Student: The target is subunit IIA of the PTS cellobiose transporter from Anaerococcus, and the binder is a 70-residue minibinder.

The target sequence is: MNKLEVREICFNIISRTGKAMDSIDKSLSLAKDNCFDKSKEKLEEANKIIIEAHNFQTELLNSEAREEKIEFGPLLIHAQDHLMFSELYLKLAKELVLLYQNNN

The starting design is: SSSSSSSSSVVRLLAAALAFRARVRERAEESDDESEDFAEDRRRQFRNLDEAVRELIRFYGAEDVIEALQ

This is the structural model for those sequences.
């Protein structure tokens, strides 16, 4: 896997996790307004986007399993942070939406 | 793998949030080559994380959550 391919994967991870974060933010806003059906739709949308971001990360892992050299750098580290954050934030948001709904 | 309850599951999520925050902050403080775009992304992530944590504290009580986060 060459340098340009790694950069493209990183940018795809960053872009998708940003969109997922936007969907999660909207979900929490909707839940605070008691719009729980739309809130859950936004969480499902975010989950789908995060899965897409994971597929890009899997390309890096598959390349590493084939013993291909992957250039580490700030962009790759930043992309990994975005992915970890989005997964954590989705889990937190799912818990919050349930709490808002069950406690009105 | 242990069975989970609402309280135990939330504590683990809050601990993960604290760990993420600490790790990313430490790495940023040790690096001179972080771009302003990366720093802005980090600030947004921390802002959203802090807000979510505060909301969870409102539901589950401050004492148990603060103890788990420290």
């Amino acid at each position: 896997m060459n340098k340009l391919e790694v950069r493209e994967i990183c940018f795809n991870i960053i872009s998708r996790t940003g969109k997922a974060m936007d969907s999660i933010d909207k979900s929490l806003s909707l839940a605070k307004d008691n719009c729980f059906d739309k809130s859950k739709e936004k969480l499902e949308e975010a989950n789908k986007i995060i899965i897409e971001a994971h597929n890009f990360q899997t390309e890096l892992l598959n390349s590493e399993a084939r013993e291909e050299k992957i250039e580490f750098g700030p962009l790759l580290i930043h992309a990994q942070d975005h992915l970890m954050f989005s997964e954590l934030y989705l889990k937190l948001a799912k818990e919050l939406v349930l709490l808002y709904q069950n406690n009105n | 793998s242990s069975s989970s309850s609402s309280s135990s599951s939330v504590v683990r999520l809050l601990a993960a949030a604290l760990a993420f925050r600490a790790r990313v902050r430490e790495r940023a403080e040790e690096s001179d080559d972080e771009s302003e775009d990366f720093a802005e992304d980090r600030r947004r992530q921390f802002r959203n994380l802090d807000e979510a944590v505060r909301e969870l504290i409102r539901f589950y009580g401050a004492e148990d959550v603060i103890e788990a986060l420290q």

Where do they meet?

Tutor: On a helical face of the target. Every structure and binding effect here comes from computation rather than experiment. The target's Met84, Phe85, Leu88, Tyr89, Leu92, Leu96 and Leu99 form a largely hydrophobic strip, with Asp22, Asp25, His78, Asp81, His82 and Glu95 offering polar contacts. The binder lays two helices against this face. Each variant is compared with the reference, the best design so far.

Student: What happens when the binder changes Arg23 to Lys and Phe59 to Tyr?

Tutor: This variant is predicted to bind better and becomes the reference. Position 23, in the first helix, has no lasting target contact either way. In the second helix, Phe59 rests against the target's Leu96, Leu99, Tyr100 and Asn103, whereas Tyr59 keeps only Leu99. The binder's Glu55 gains packing with target Tyr100, but the contacts do not readily explain the improvement.

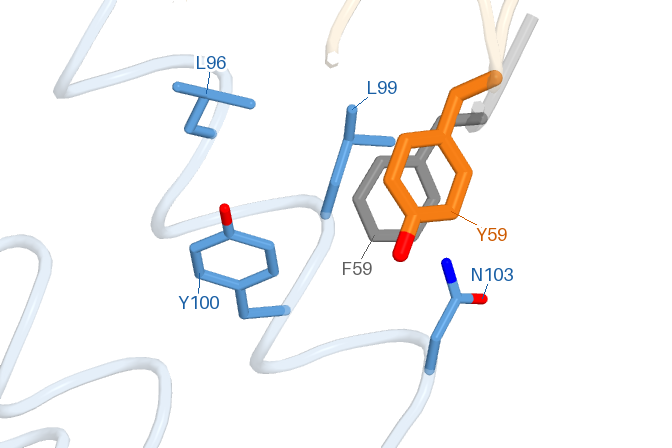
Phe59 to Tyr, with the old side chain gray, the new one orange, and target Leu96, Leu99, Tyr100 and Asn103 blue. These views use one predicted model apiece and draw its polar contacts as dashes; some don't hold up in repeat predictions, and the text doesn't count them.

Student: How about Ala16 to Val with Ala17 to Asp?

Tutor: The pair comes out far behind in the prediction. Both first-helix alanines graze the target's Leu88, and Ala17 also its Leu92. The variant cannot be placed reliably. Added bulk or a charge beside those leucines may be responsible.

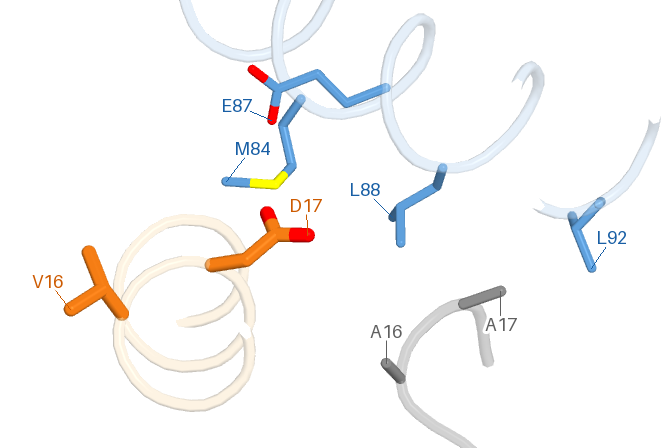
Ala16 to Val and Ala17 to Asp, overlaid on the reference pose near target Leu88 and Leu92.

Student: And Phe20 to Arg with Tyr59 to Phe?

Tutor: That is predicted to impair binding greatly. Phe20, in the first helix, lies against the target's Asp81, Met84, Phe85 and Leu88. Arginine makes a salt bridge and a backbone hydrogen bond with that aspartate but loses the methionine, while Phe59 regains target Tyr100 and Asn103. A charge may suit this mostly nonpolar patch poorly, though the two substitutions are not separated.

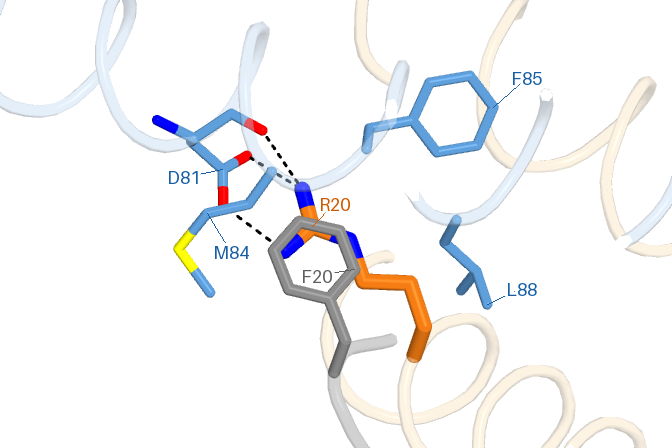
Phe20 to Arg beside target Asp81, Met84, Phe85 and Leu88.

Student: What about Ala16 to Met, Leu49 to Tyr and Tyr59 to Phe?

Tutor: By the score, it is far inferior. In the reference, Ala16 skims target Leu88, Leu49 meets target Phe85, and Tyr59 meets target Leu99. No dependable arrangement emerges for the variant, perhaps because the two larger side chains crowd the strip.

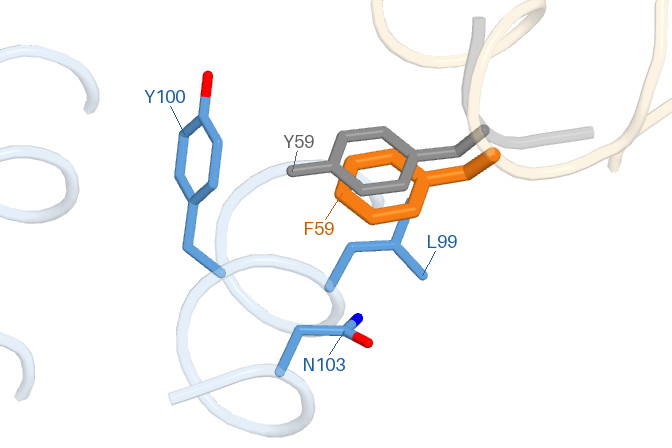
Tyr59 to Phe near target Leu99, Tyr100 and Asn103.

Student: Suppose the substitutions are Arg27 to Ile, Gln45 to Tyr and Leu56 to Ile?

Tutor: The variant is predicted to bind much worse. Arg27 normally forms a salt bridge with target Asp81, Gln45 a hydrogen bond with target His82, and Leu56 contacts the target's Leu92, Glu95 and Leu96. Isoleucine cannot supply that salt bridge, but the new placement is uncertain and no single substitution can be blamed.

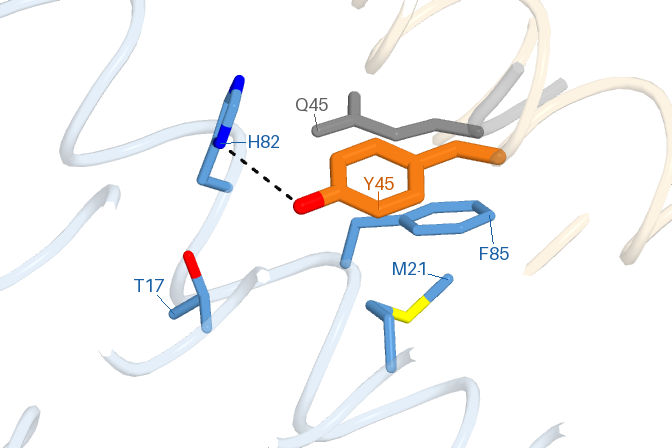
Gln45 to Tyr near target Met21, His82 and Phe85.

Student: What do Asp33 to Tyr and Phe38 to Met do?

Tutor: They come out about level in the prediction, so the reference stays. In the binder's loop, tyrosine turns a glancing contact with target Pro74 into packing. Met38 covers the target's Pro74, Leu75 and His78 just as Phe38 does, suggesting that a flexible nonpolar chain can stand in for the ring.

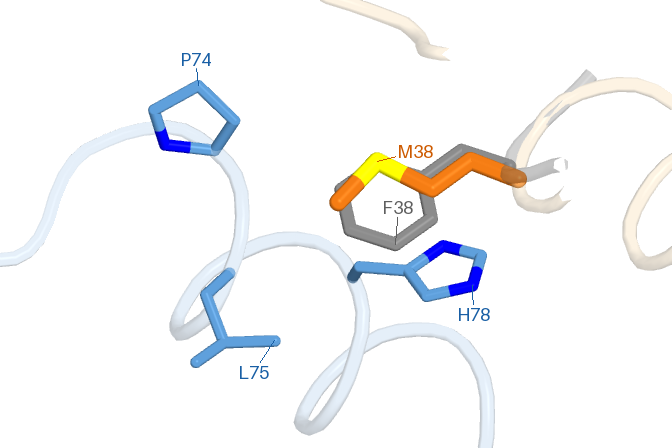
Phe38 to Met beside target Pro74, Leu75 and His78.

Student: And Leu13 to Phe with Tyr60 to Leu?

Tutor: Together they are predicted to impair binding severely. Leu13 sits against the target's Lys91 and Leu92, and Tyr60 against its Leu99. The replacements remain hydrophobic, so shape may matter here, but there is no trustworthy model of their contacts.

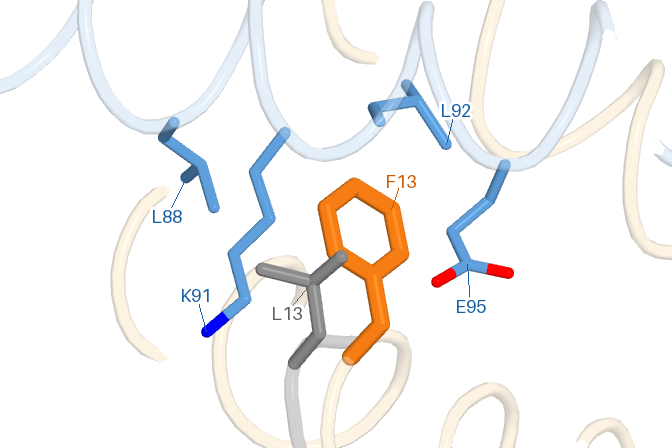
Leu13 to Phe near target Leu88, Lys91, Leu92 and Glu95.

Student: How do Val24 to Ala, Arg44 to Gln and Leu56 to Ala fare?

Tutor: They come out far behind in the prediction. Val24 only brushes target Asp81, but Arg44 forms salt bridges with the target's Asp22 and Asp25, and Leu56 covers part of the strip. The variant's position is unresolved. Removing both a positive charge and nonpolar surface is a plausible cause.

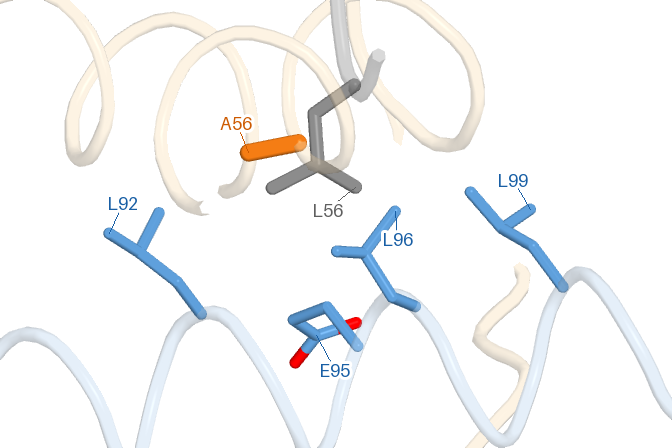
Leu56 to Ala, overlaid on the reference pose near target Leu92, Glu95 and Leu96.

Student: What of Val10 to Ala and Ala52 to Gly?

Tutor: This variant is far inferior by the score. Position 10 loses its contact with target Glu95, and position 52 goes from resting on target Leu92 to hardly reaching it. The binder also shifts, and its Gln45 loses the hydrogen bond to target His82. Both substitutions remove packing surface, and glycine may additionally loosen the helix.

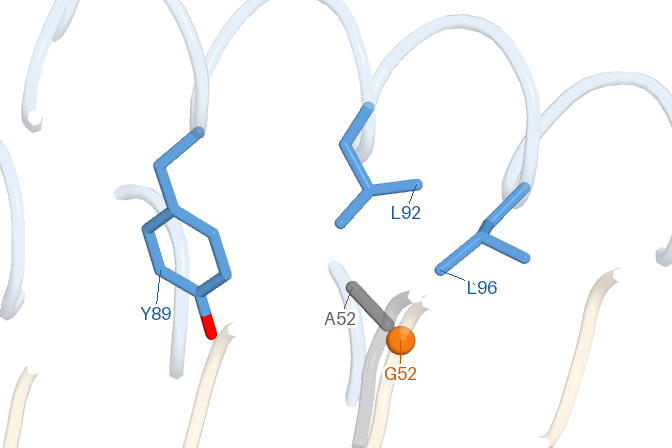
Ala52 to Gly near target Tyr89, Leu92 and Leu96.

Student: And Phe20 to Leu with Tyr59 to Leu?

Tutor: It is predicted to bind much worse. Leu20 keeps the target's Met84, Phe85 and Leu88 but not Asp81, while Leu59 keeps target Leu99 and adds Tyr100. Those modest changes hardly explain so large a drop. The binder's Leu56 also loses target Leu92 and Glu95, which may contribute.

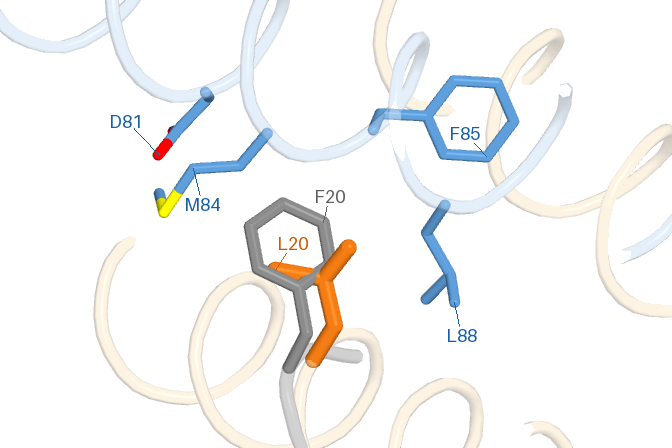
Phe20 to Leu beside target Asp81, Met84, Phe85 and Leu88.

Student: What follows from Ala28 to Val, Asp41 to Ser and Gln45 to Ser?

Tutor: Predicted binding is about unchanged, and the reference stands. Position 28 makes no persistent contact. Ser41 keeps a hydrogen bond to target His82 but gives up the one to His78, along with packing on both. Ser45 still touches target Phe85 but no longer bonds to His82. This polar patch seems to tolerate smaller partners.

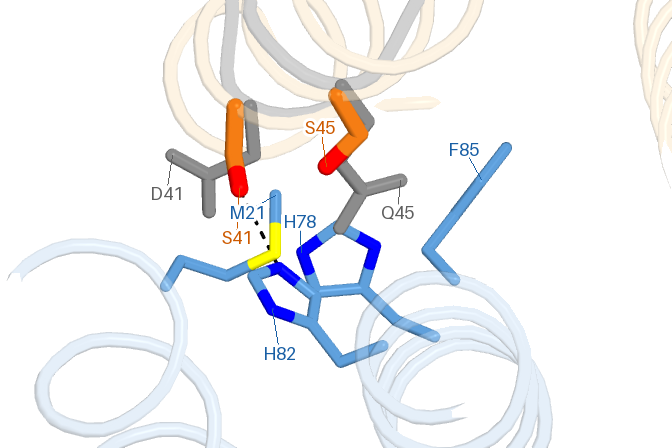
Asp41 to Ser and Gln45 to Ser near target His78, His82 and Phe85.

Student: How about Ser4 to Tyr, Phe20 to Tyr and Leu49 to Lys?

Tutor: The prediction puts that variant far behind. Ser4 has no regular partner, whereas Phe20 and Leu49 both lie on target Phe85. The new contacts cannot be assigned with confidence. Burying a hydroxyl or a charged amine against the strip could be costly, since both favor water.

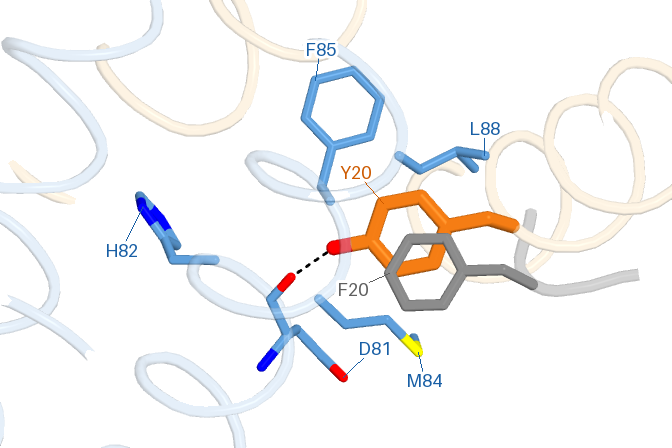
Phe20 to Tyr near target Asp81, Met84, Phe85 and Leu88.

Student: And Ser6 to Gln, Gln45 to Asp and Leu56 to Ile?

Tutor: These are predicted to improve binding, and all three enter the reference. Gln6 just reaches target Glu95, where serine has no stable contact. Asp45 preserves the hydrogen bond to target His82 and the packing on Phe85, and Ile56 preserves the target's Leu92, Glu95 and Leu96.

Elsewhere, the binder's Ala52 gains target Tyr89, its Tyr59 gains target Asn103, and its Tyr60 bonds to target Glu95, although binder Asp41 and Asn48 lose hydrogen bonds. The second helix may sit more snugly, but the credit belongs to the set.

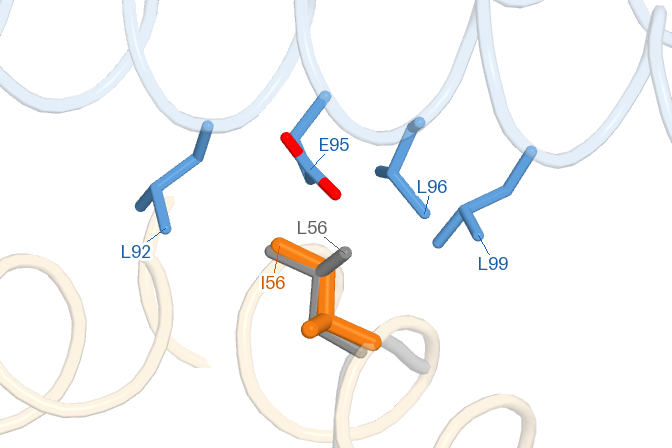
Leu56 to Ile beside target Leu92, Glu95, Leu96 and Leu99.

Student: What about Ser3 to Lys with Asn48 to Arg?

Tutor: By the score it is about equal, so neither is kept. Position 3 stays out of the interface. Asn48 touches target Tyr89, and arginine adds the target's Met21 plus salt bridges to Asp22 and Asp25. However, the binder's Arg44 loses its own bridge to target Asp22, so the gain may be largely an exchange.

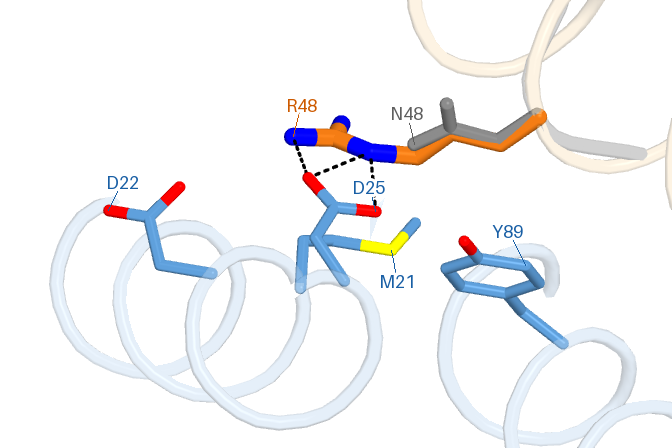
Asn48 to Arg near target Met21, Asp22, Asp25 and Tyr89.

Student: And Asp37 to Glu with Asn48 to Arg?

Tutor: Again the variant is predicted to bind about as well as the reference, which remains. Neither acid at position 37 holds a target contact. Arg48 bridges to the target's Asp22 and Asp25, and this time binder Arg44 loses both. The arginines appear to compete for the same partners.

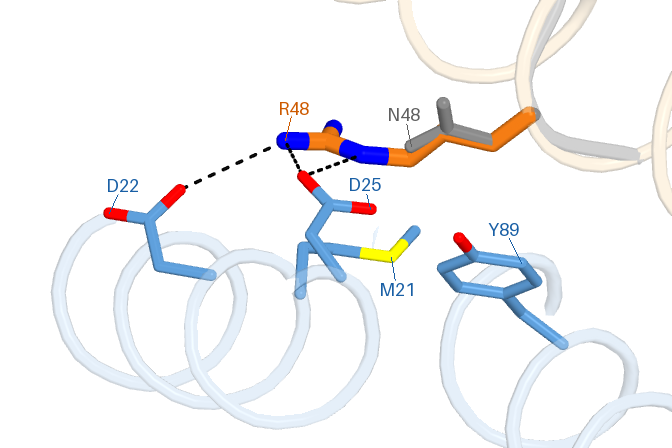
Asn48 to Arg with target Met21, Asp22, Asp25 and Tyr89.

Student: What happens with Phe20 to Ala, Asp45 to Gln and Ile56 to Leu?

Tutor: That variant is predicted to bind worse. Of the ring's target partners, Ala20 retains only Met84. Gln45 and Leu56 keep the contacts at their positions, but binder Tyr59 loses target Asn103, and binder Tyr60 loses target Glu95 and Leu99. The cost could come from the two reversions as well as from the missing ring.

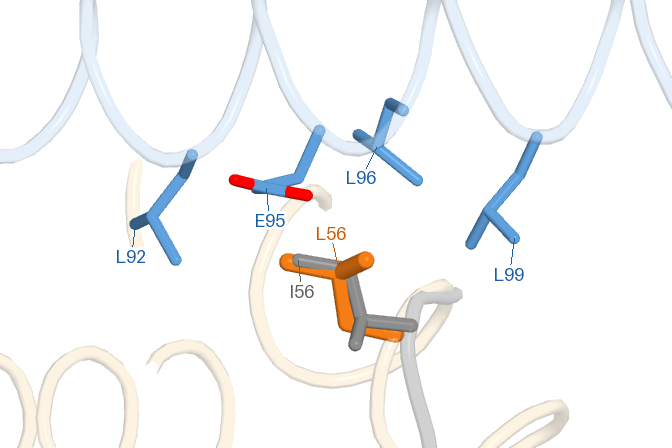
Ile56 to Leu beside target Leu92, Glu95, Leu96 and Leu99.

Student: And Phe20 to Ala with Asn48 to Arg?

Tutor: This pair comes out roughly even in the prediction and is not carried forward. Ala20 again keeps only target Met84, and Arg48 takes over the salt bridges of binder Arg44. The binder's Val24 gains target Asp81, and its Leu49 gains target Tyr89, perhaps compensating. In this setting, at least, the ring is dispensable.

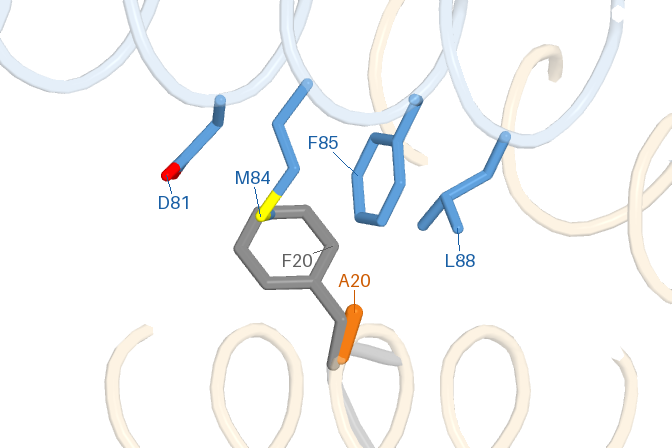
Phe20 to Ala beside target Asp81, Met84, Phe85 and Leu88.

Student: How do Phe46 to Asn and Ala52 to Leu fare?

Tutor: They are predicted to impair binding sharply. Position 46 loses target Phe85. Leu52 keeps the target's Tyr89 and Leu92 and adds Leu28 and Ala93, yet binder Val24, Asp41 and Arg44 each lose an interaction. The larger side chain may wedge the helices apart, or the lost aromatic packing may matter more.

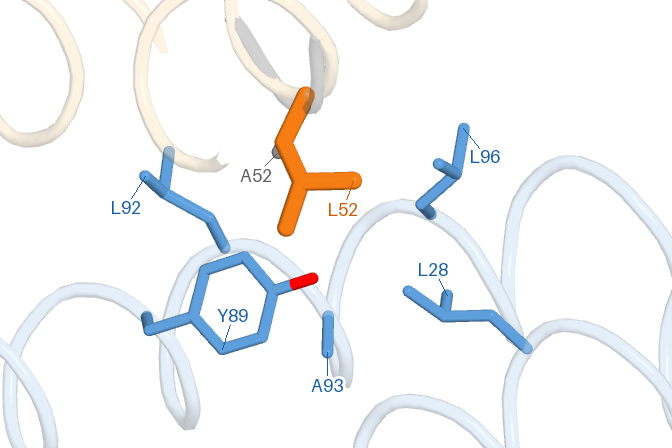
Ala52 to Leu near target Leu28, Tyr89, Leu92 and Ala93.

Student: What about Phe46 to Tyr with Leu49 to Glu?

Tutor: It is far inferior by the score. Both original residues touch target Phe85, and Leu49 also target Leu88. The variant finds no convincing placement. A carboxylate against that nonpolar surface is a likely problem, though the tyrosine may contribute.

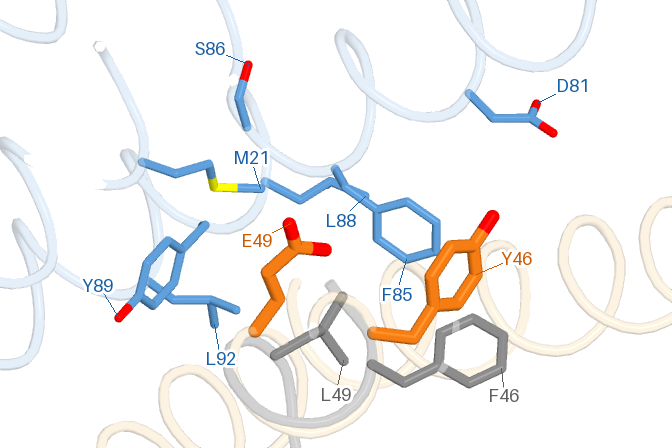
Phe46 to Tyr and Leu49 to Glu, overlaid on the reference pose near target Phe85, Leu88 and Tyr89.

Student: Which design is best overall?

Tutor: The one carrying Ser6 to Gln, Arg23 to Lys, Gln45 to Asp, Leu56 to Ile and Phe59 to Tyr. It is predicted to bind better than the start, with a confidently modelled interface.

Its sequence is: SSSSSQSSSVVRLLAAALAFRAKVRERAEESDDESEDFAEDRRRDFRNLDEAVREIIRYYGAEDVIEALQ

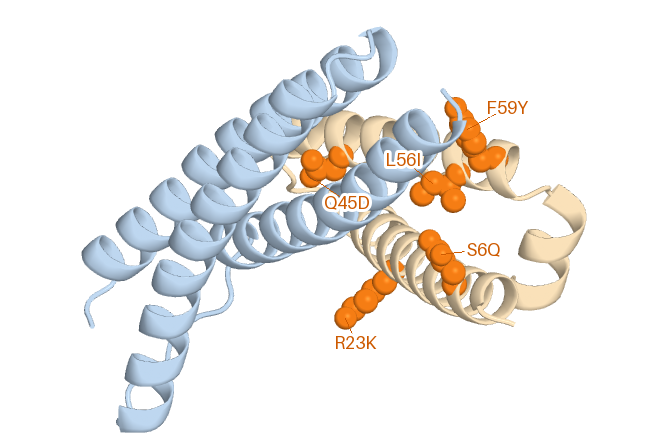
The whole final complex, with the target pale blue, the binder pale orange, and side chains that differ from the start as orange spheres.

Student: So what does this target want from a binder?

Tutor: The predictions favor closely fitted, mostly nonpolar coverage along its strip, from binder Val10, Leu13, Phe20, Val24, Phe46, Leu49, Ala52, Val53 and Ile56, with Tyr59 and Tyr60 at one end. Around that, they favor complementary polar groups: binder Arg27 for target Asp81, an arginine at binder position 44 or 48 for target Asp22 and Asp25, and hydrogen-bonding side chains at binder positions 41 and 45 for the target's histidines. Having both of those neighboring arginines brings no clear gain.

Because the substitutions come in groups, the cautions are inferences. On the binder, the predictions argue against charge at positions 17, 20 and 49, extra bulk at 16, trimming 10 or 56 to alanine, and glycine or leucine at 52. Position 38 accepts methionine, and position 20 can accept alanine alongside Arg48. Overall, they favor a fit that holds across the whole interface over extra contacts at any one position.